Scientist: The surface this antibody Fv covers on uL13, a large ribosomal subunit protein from the Parcubacteria group, takes in a helix, its flanking loops and the start of another helix.

The target sequence is: MEHTTIEATGKKIGRLASEIAILLMGKNRPDFARNAIPNIKVKVTNASKISVTSKKMDNEVYKNYSGYPGGLKERPMKKVVADKGMKEVLRIAIKGMLPKNKLRDRMMKNLIISE

The starting design is: VH: DVQLQESGPSLVKPSQTLSLTCSVTGDFDDIEEWSWIRKFPGNRLEYMGYVDVDGKTYYNPSLKSRISITRDTSKNQYYLDLNSVTTEDTATYYCANDYFDYWGQGTLVTVSA VL: DIVLTQSPATLSVTPGNSVSLSCRASQSVNFLLHWYQQKSHESPRLLIKYIYLRESGIPSRFRGRGRGTRFRLSINSVETEDFGMYFCQQTKDSPYTFGGGTKLEIK

Predicted complex (target, then binder):
């Protein structure tokens, strides 16, 4: 099991998320395969200090279908930060950059984010 | 899809301020940082710093007392000011986006008496 | 600052042959290592990001490899359009830094 620690202080969330997604997929490795999950853990430290532009903080909206009649839920990024912290915003961004296949949730289990 | 173009004087006298403009056109809505990079004679590249969409900056510590990077959002222009130049600041200056996949054409600035 | 040392400084090659350019970092840059090509009178062109990932439009004859502190850019069957300067760059730590470059020239 390989462990990689990423210091998040001051990094822009989009670039940081794409870099972490590359690690979780193993695209930075010579043995990369589309149907394989690398044997790694990725730990992110100081996620509360991630840089998010005011445009994104105020305007980014997360949409979720609740499964109920009339149930589209929209949550602004600033509300997600208030409720669950920057780690959840980063987790959402990373998950959105992973291939939408059956391995995605397993890749996400290799990710640990601390604020 | 994004074009960057540097402009400004090609000759600056020592002790003066070097001032350059990066003009941005095209589909730039996803760009969050604009960077300045310079290439010295002898092919050494130096990252100088950036300004972001909120006006926050980062400056290379080697330049921090002399450098200012600013923006005018109404003109989609990004400015480099480098104070108190010497002949060692002679270089080709480039602007680039946050992922460095778009660069301007570069502008040569010579610092000479 | 993380120092990137490229070698050789100049590499002479006959078109059709293959070459490999070296970049060594003074400390680990993880996977945050990128390669640029710069031809005479042009701006730098991003070739490969994150060690292995070719930018759109970059021919498959360009390949990156490496890990940690030691990286290489390979060019299989060099074509005449490939001659010019090649730079590595790290984006792990600020300030971002570039290598001193390798000039690829016709033998």
């Amino acid at each position: 099991m390989e462990h990689t620690t990423i210091e998040a202080t001051g990094k822009k969330i989009g670039r940081l998320a794409s870099e972490i997604a590359i690690l979780l997929m193993g695209k930075n490795r010579p043995d990369f395969a589309r149907n394989a999950i690398p044997n790694i853990k990725v730990k992110v430290t100081n996620a509360s200090k991630i840089s998010v532009t005011s445009k994104k903080m105020d305007n980014e909206v997360y949409k979720n279908y609740s499964g109920y009649p009339g149930g589209l839920k929209e949550r602004p990024m600033k509300k997600v930060v208030a409720d669950k912290g920057m780690k959840e915003v980063l987790r959402i961004a990373i998950k959105g950059m992973l291939p939408k296949n059956k391995l995605r949730d397993r890749m996400m289990k290799n990710l640990i984010i601390s604020e | 899809d994004v074009q960057l173009q540097e402009s400004g004087p090609s000759l600056v006298k020592p002790s003066q301020t070097l001032s350059l403009t990066c003009s941005v056109t095209g589909d730039f809505d996803d760009i969050e940082e604009w960077s300045w990079i310079r290439k010295f004679p002898g092919n050494r590249l130096e990252y100088m710093g950036y300004v972001d969409v909120d006006g926050k900056t980062y400056y290379n510590p080697s330049l921090k007392s002399r450098i200012s990077i600013t923006r005018d959002t109404s003109k989609n222009q990004y400015y480099l000011d480098l104070n108190s130049v010497t002949t060692e600041d002679t270089a080709t200056y480039y602007c680039a986006n946050d992922y460095f996949d778009y660069w301007g054409q570069g502008t040569l600035v010579t610092v000479s008496a | 600052d993380i120092v990137l040392t490229q070698s050789p400084a100049t590499l002479s090659v006959t078109p059709g042959n293959s070459v490999s350019l070296s970049c060594r970092a003074s400390q680990s840059v993880n996977f945050l290592l990128h390669w640029y090509q710069q031809k005479s009178h042009e701006s730098p062109r991003l070739l490969i990001k994150y060690i292995y990932l070719r930018e759109s439009g970059i021919p498959s004859r360009f390949r990156g490899r490496g890990r940690g502190t030691r990286f290489r850019l390979s060019i299989n069957s060099v074509e005449t359009e490939d001659f010019g300067m090649y730079f590595c760059q790290q984006t792990k730590d600020s300030p971002y830094t570039f290598g001193g470059g390798t000039k690829l020239e016709i033998k």

Colleague: The structures are models, and every verdict on binding is a prediction drawn from them. Numbering is sequential along each chain. H: and L: mark the binder's heavy and light chains, and unprefixed residues are the target's. Each variant is built on and compared with the best design so far, the reference.

Scientist: Does the H:Y50W variant outperform the starting design?

Colleague: Yes, it is predicted to bind better, and becomes the reference. In CDR-H2, tryptophan only grazes K12, as tyrosine does, while H:E33 stops packing against that lysine. The contacts don't explain the gain.

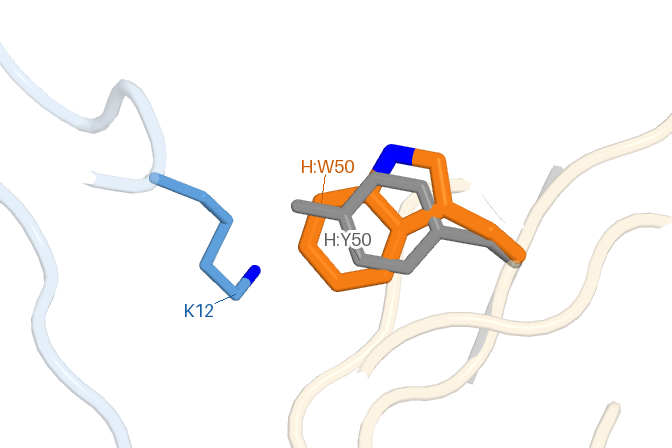
H:Y50W is shown near K12, with the old side chain gray, the new one orange and target residues blue. The close-ups each come from a single predicted structure, whose polar contacts are dashed; the text follows the consensus of the predictions, so the two can differ.

Scientist: Would L:L32R+L:K92Q make any difference to binding?

Colleague: Yes, predicted binding is stronger, and both changes carry forward. In CDR-L1, arginine keeps leucine's packing against E19 and adds a salt bridge, while L:F31 trades I22 for I6. Neither residue at L:92 holds a steady contact. The new charge pair is a plausible cause, but this variant can't separate the two changes.

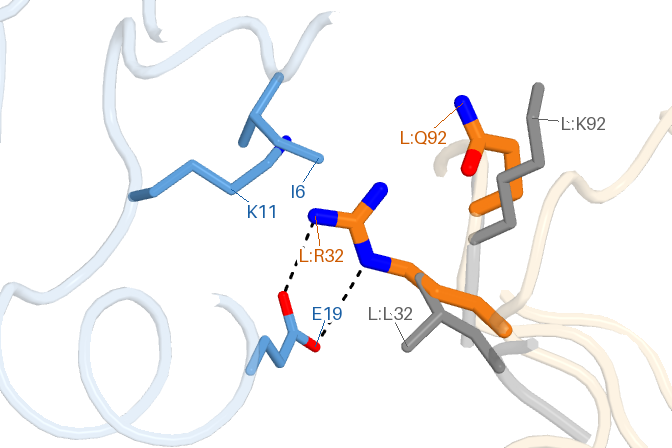
L:L32R+L:K92Q is shown with I6, K11 and E19.

Scientist: Is L:Y52D harmful or helpful to the complex?

Colleague: Very harmful, the prediction says, so the reference stays. This CDR-L2 tyrosine lies against N28, R29 and P30. Aspartate reaches only N28, and L:F31 loses I6. It forms no salt bridge with R29, so its charge may sit against the loop uncompensated.

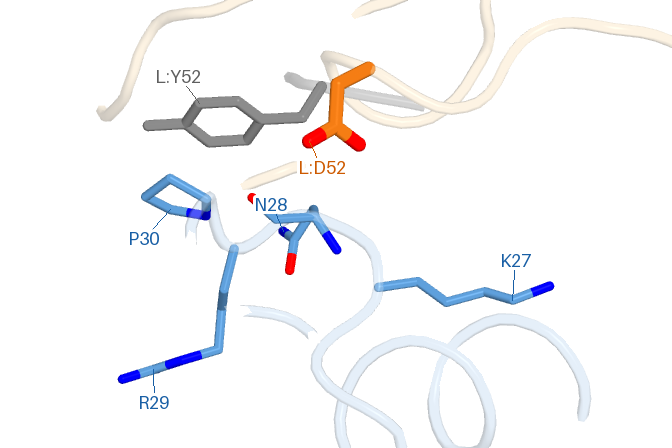
L:Y52D is shown with K27, N28, R29 and P30.

Scientist: Does H:D52V bind better than the reference?

Colleague: No, it is predicted to do far worse. The CDR-H2 aspartate packs against K12 and forms a salt bridge with it. Valine can't pair with that charge, which may be the problem, but the variant's placement is too uncertain to describe its contacts.

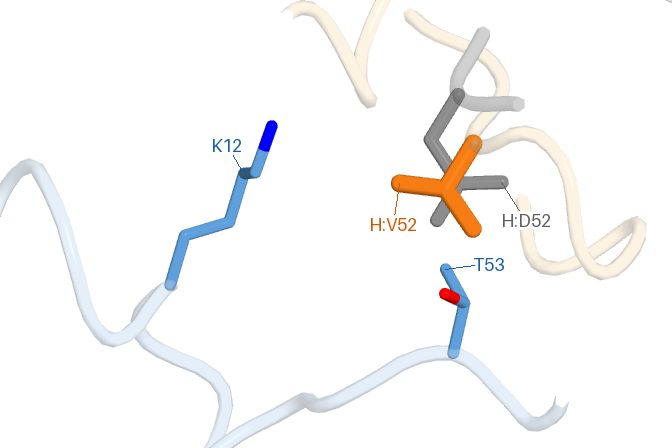
H:D52V is shown with K12 and T53.

Scientist: Would L:R32P+L:Y96Q bind any differently?

Colleague: Yes, more weakly in the model. Proline gives up arginine's packing and salt bridge with E19, glutamine loses tyrosine's faint touch on R15, and L:F31 leaves I6. Losing the E19 pairing seems the likelier cause, though proline may also strain the loop and neither change is isolated.

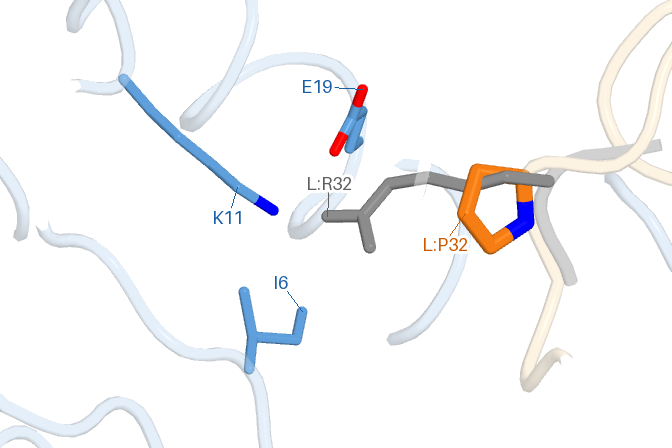
L:R32P, from the variant L:R32P+L:Y96Q, is shown with I6, K11 and E19.

Scientist: Does L:Y52A hurt or help?

Colleague: It helps greatly in the prediction, and this variant becomes the reference. Alanine still packs against N28 and R29, giving up only P30. Fewer contacts don't explain the gain, but perhaps a small neutral side chain fits this loop more easily than a bulky ring or a charged aspartate.

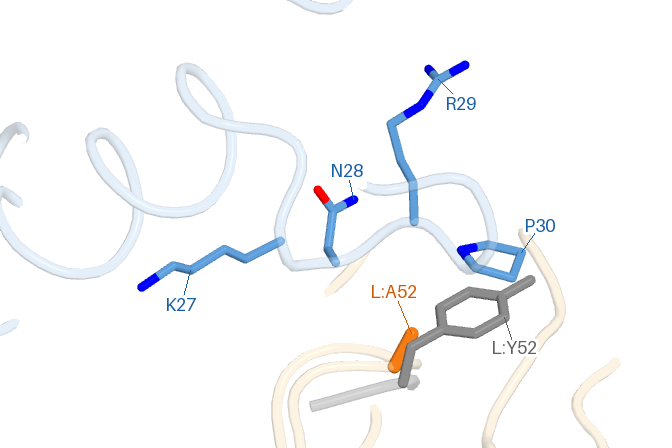
L:Y52A is shown with K27, N28, R29 and P30.

Scientist: Can H:E32N+H:D54S beat the reference?

Colleague: No, its computed binding is far weaker. H:E32 in CDR-H1 makes a salt bridge with K56 and a hydrogen bond to T53. H:D54 in CDR-H2 hydrogen-bonds to S54, including its backbone, and both acids pack on T53. Asparagine merely brushes K12, and serine makes no lasting contact. H:V53 also leaves T53, and H:E33 stops packing on K12. The heavy chain seems to lose its hold on this patch, though the blame can't be divided.

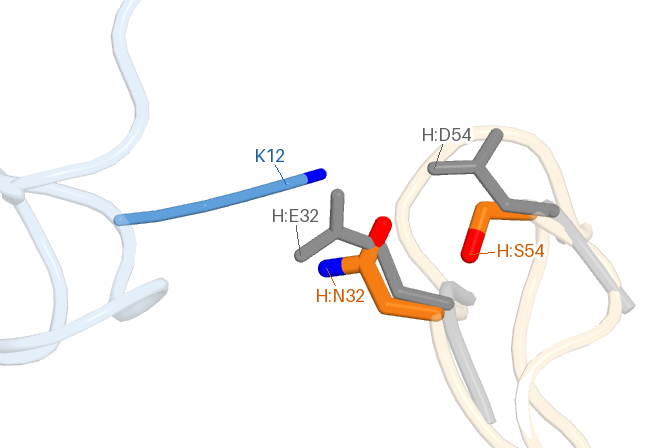
H:E32N+H:D54S is shown with K12, with the old binder laid onto the new pose.

Scientist: Would L:N30K+L:Y50F alter binding?

Colleague: Yes, it is expected to weaken it. Lysine gains a hydrogen bond to the T5 backbone, where asparagine only skims T4 and T5. Phenylalanine keeps tyrosine's packing on E19 and I22 but lacks the hydroxyl that bonds to E19, and L:A52 loses R29. That hydroxyl may matter more than the new bond, although either change could be responsible.

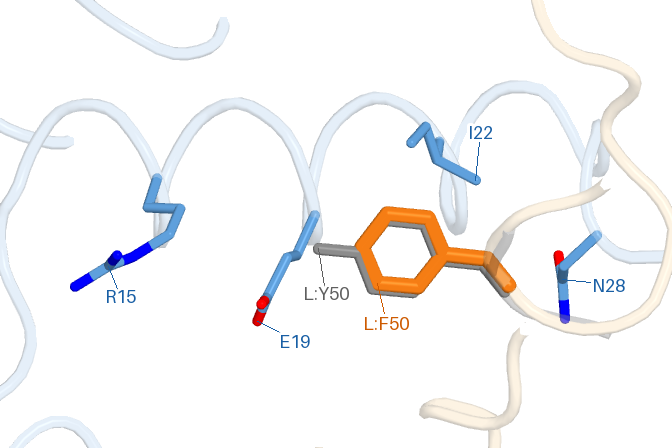
L:Y50F, from the variant L:N30K+L:Y50F, is shown with R15, E19, I22 and N28.

Scientist: Is H:Y99G good or bad for the complex?

Colleague: Neither, it is predicted to be roughly neutral, and the reference stays. This CDR-H3 tyrosine packs on R15 and hydrogen-bonds to its backbone, while glycine makes no steady contact. Those interactions apparently add little overall.

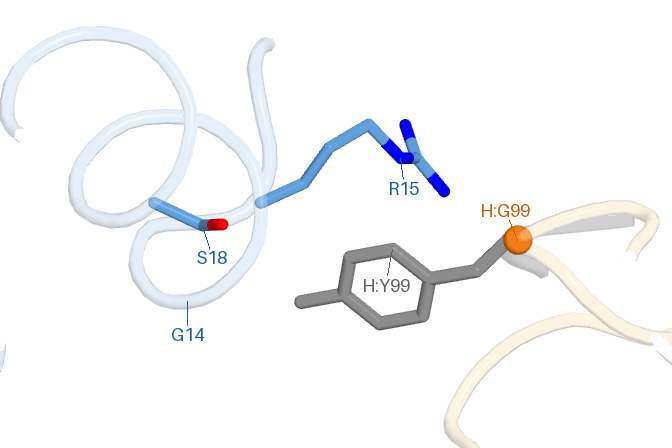
H:Y99G is shown with G14, R15 and S18.

Scientist: Does H:E32W outperform the reference?

Colleague: No, it falls far short in the prediction. Tryptophan still packs on T53, but loses glutamate's hydrogen bond there and its salt bridge with K56. A new hydrogen bond from L:Y96 to R15 doesn't make up for it. Together with the asparagine variant, this suggests the position needs its negative charge.

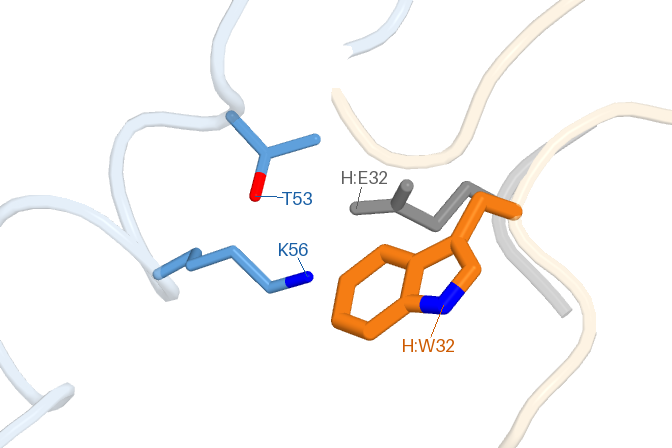
H:E32W is shown with T53 and K56.

Scientist: Would binding differ with H:D98Y?

Colleague: Yes, it is modelled as weaker. This CDR-H3 residue keeps its backbone hydrogen bond to R15, and the ring adds packing on K12 and R15. However, H:E33 loses its packing on K12 and its salt bridge with R15. The ring probably disrupts that pairing, while removing an acid beside two positive charges.

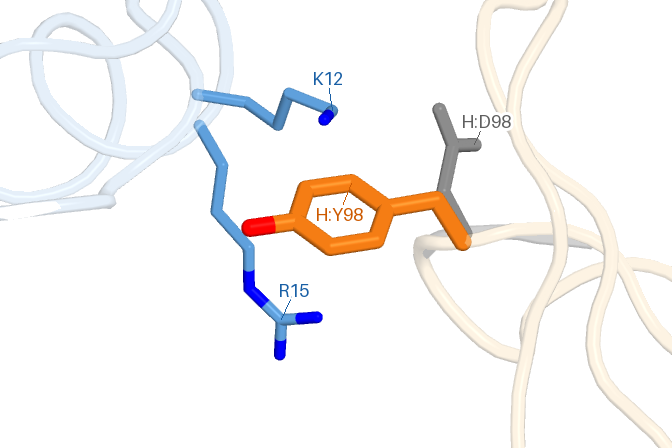
H:D98Y is shown with K12 and R15.

Scientist: Is L:L53V harmful or helpful?

Colleague: Neither, as predicted binding is about the same, so leucine stays. In CDR-L2, leucine packs on I22 and K27. The shorter valine keeps only K27, and L:A52 loses R29. This position seems to tolerate a smaller hydrophobic side chain.

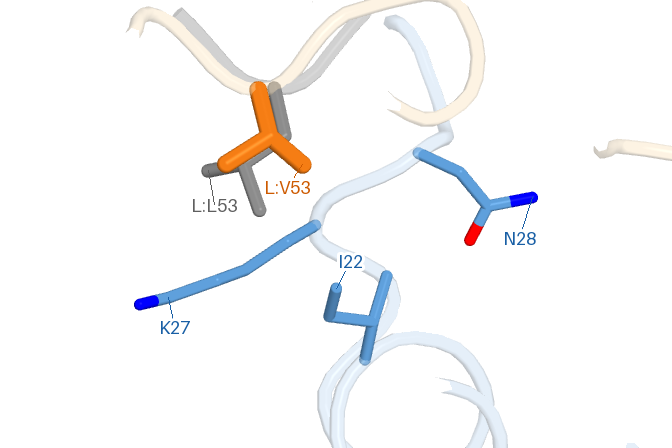
L:L53V is shown with I22, K27 and N28.

Scientist: Does L:F31I do better than the reference?

Colleague: No, it is predicted to underperform. The CDR-L1 phenylalanine packs on I6, E19 and L23. Isoleucine keeps the latter two and adds I22 and N28, but misses I6. H:E33 also loses its packing on K12, and L:A52 on R29. A branched side chain may fill this largely hydrophobic patch less well than a flat ring.

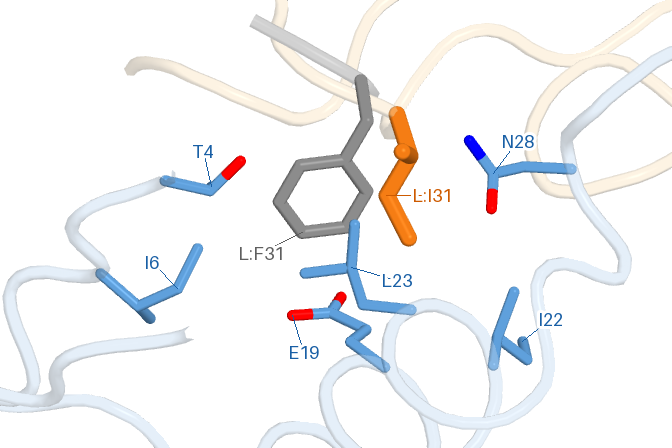
L:F31I is shown with T4, I6, E19, I22, L23 and N28.

Scientist: Would L:A52T bind differently?

Colleague: Yes, more weakly, by the prediction. Threonine keeps N28 and gains a hydrogen bond to the K27 backbone, but loses alanine's packing on R29, and L:F31 slips off I6. Alongside tyrosine and aspartate, it suggests that extra bulk or polarity fits poorly here.

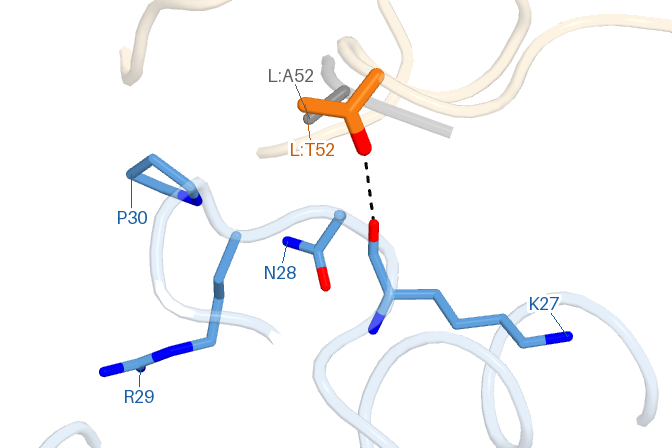
L:A52T is shown with K27, N28, R29 and P30.

Scientist: Does L:F31M harm or help the complex?

Colleague: It is predicted to harm it. Methionine keeps phenylalanine's packing on E19 and L23 and adds N28, but like isoleucine it misses I6. Being hydrophobic seems insufficient without the ring's shape and reach.

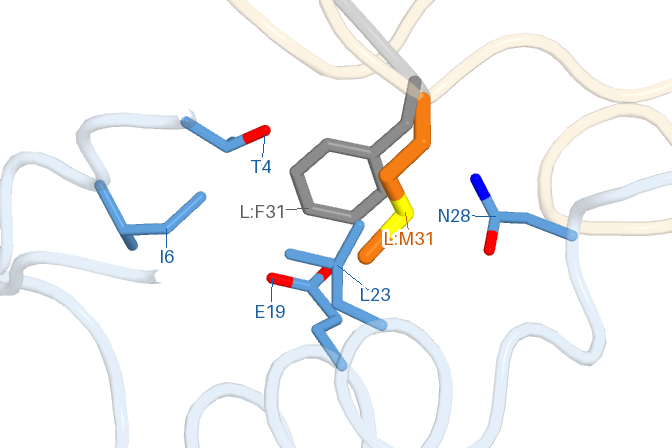
L:F31M is shown with T4, I6, E19, L23 and N28.

Scientist: Which design comes out best overall?

Colleague: The one carrying H:Y50W+L:L32R+L:K92Q+L:Y52A. It is predicted to bind far better than the start, with a confidently modelled interface.

Its sequence is: VH: DVQLQESGPSLVKPSQTLSLTCSVTGDFDDIEEWSWIRKFPGNRLEYMGWVDVDGKTYYNPSLKSRISITRDTSKNQYYLDLNSVTTEDTATYYCANDYFDYWGQGTLVTVSA VL: DIVLTQSPATLSVTPGNSVSLSCRASQSVNFRLHWYQQKSHESPRLLIKYIALRESGIPSRFRGRGRGTRFRLSINSVETEDFGMYFCQQTQDSPYTFGGGTKLEIK

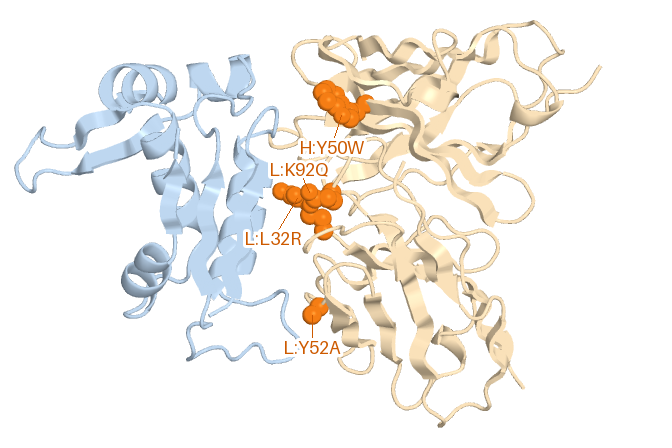
The whole final complex is shown with the target pale blue, the binder pale orange and the side chains that differ from the start as orange spheres.

Scientist: So what does this target want from a binder?

Colleague: On the heavy chain, the predictions favor acids facing the target's positive charges: H:E32 at K56, H:D52 at K12, and H:E33 at K12 and R15, though H:E33 itself is never varied. They also prefer aspartate to tyrosine at H:98 and, for unclear reasons, tryptophan to tyrosine at H:50.

On the light chain, they favor the L:F31 ring across I6, E19 and L23, and a small alanine at L:52 against N28 and R29. They also support L:R32 and L:Y50 bonding to E19, like H:D54 at S54, but that evidence comes only from paired changes. H:Y99 and L:L53 seem to tolerate smaller residues.

The predictions argue against trading the heavy-chain acids for neutral side chains, swapping the L:31 ring for an aliphatic one, or putting anything bulky or polar at L:52.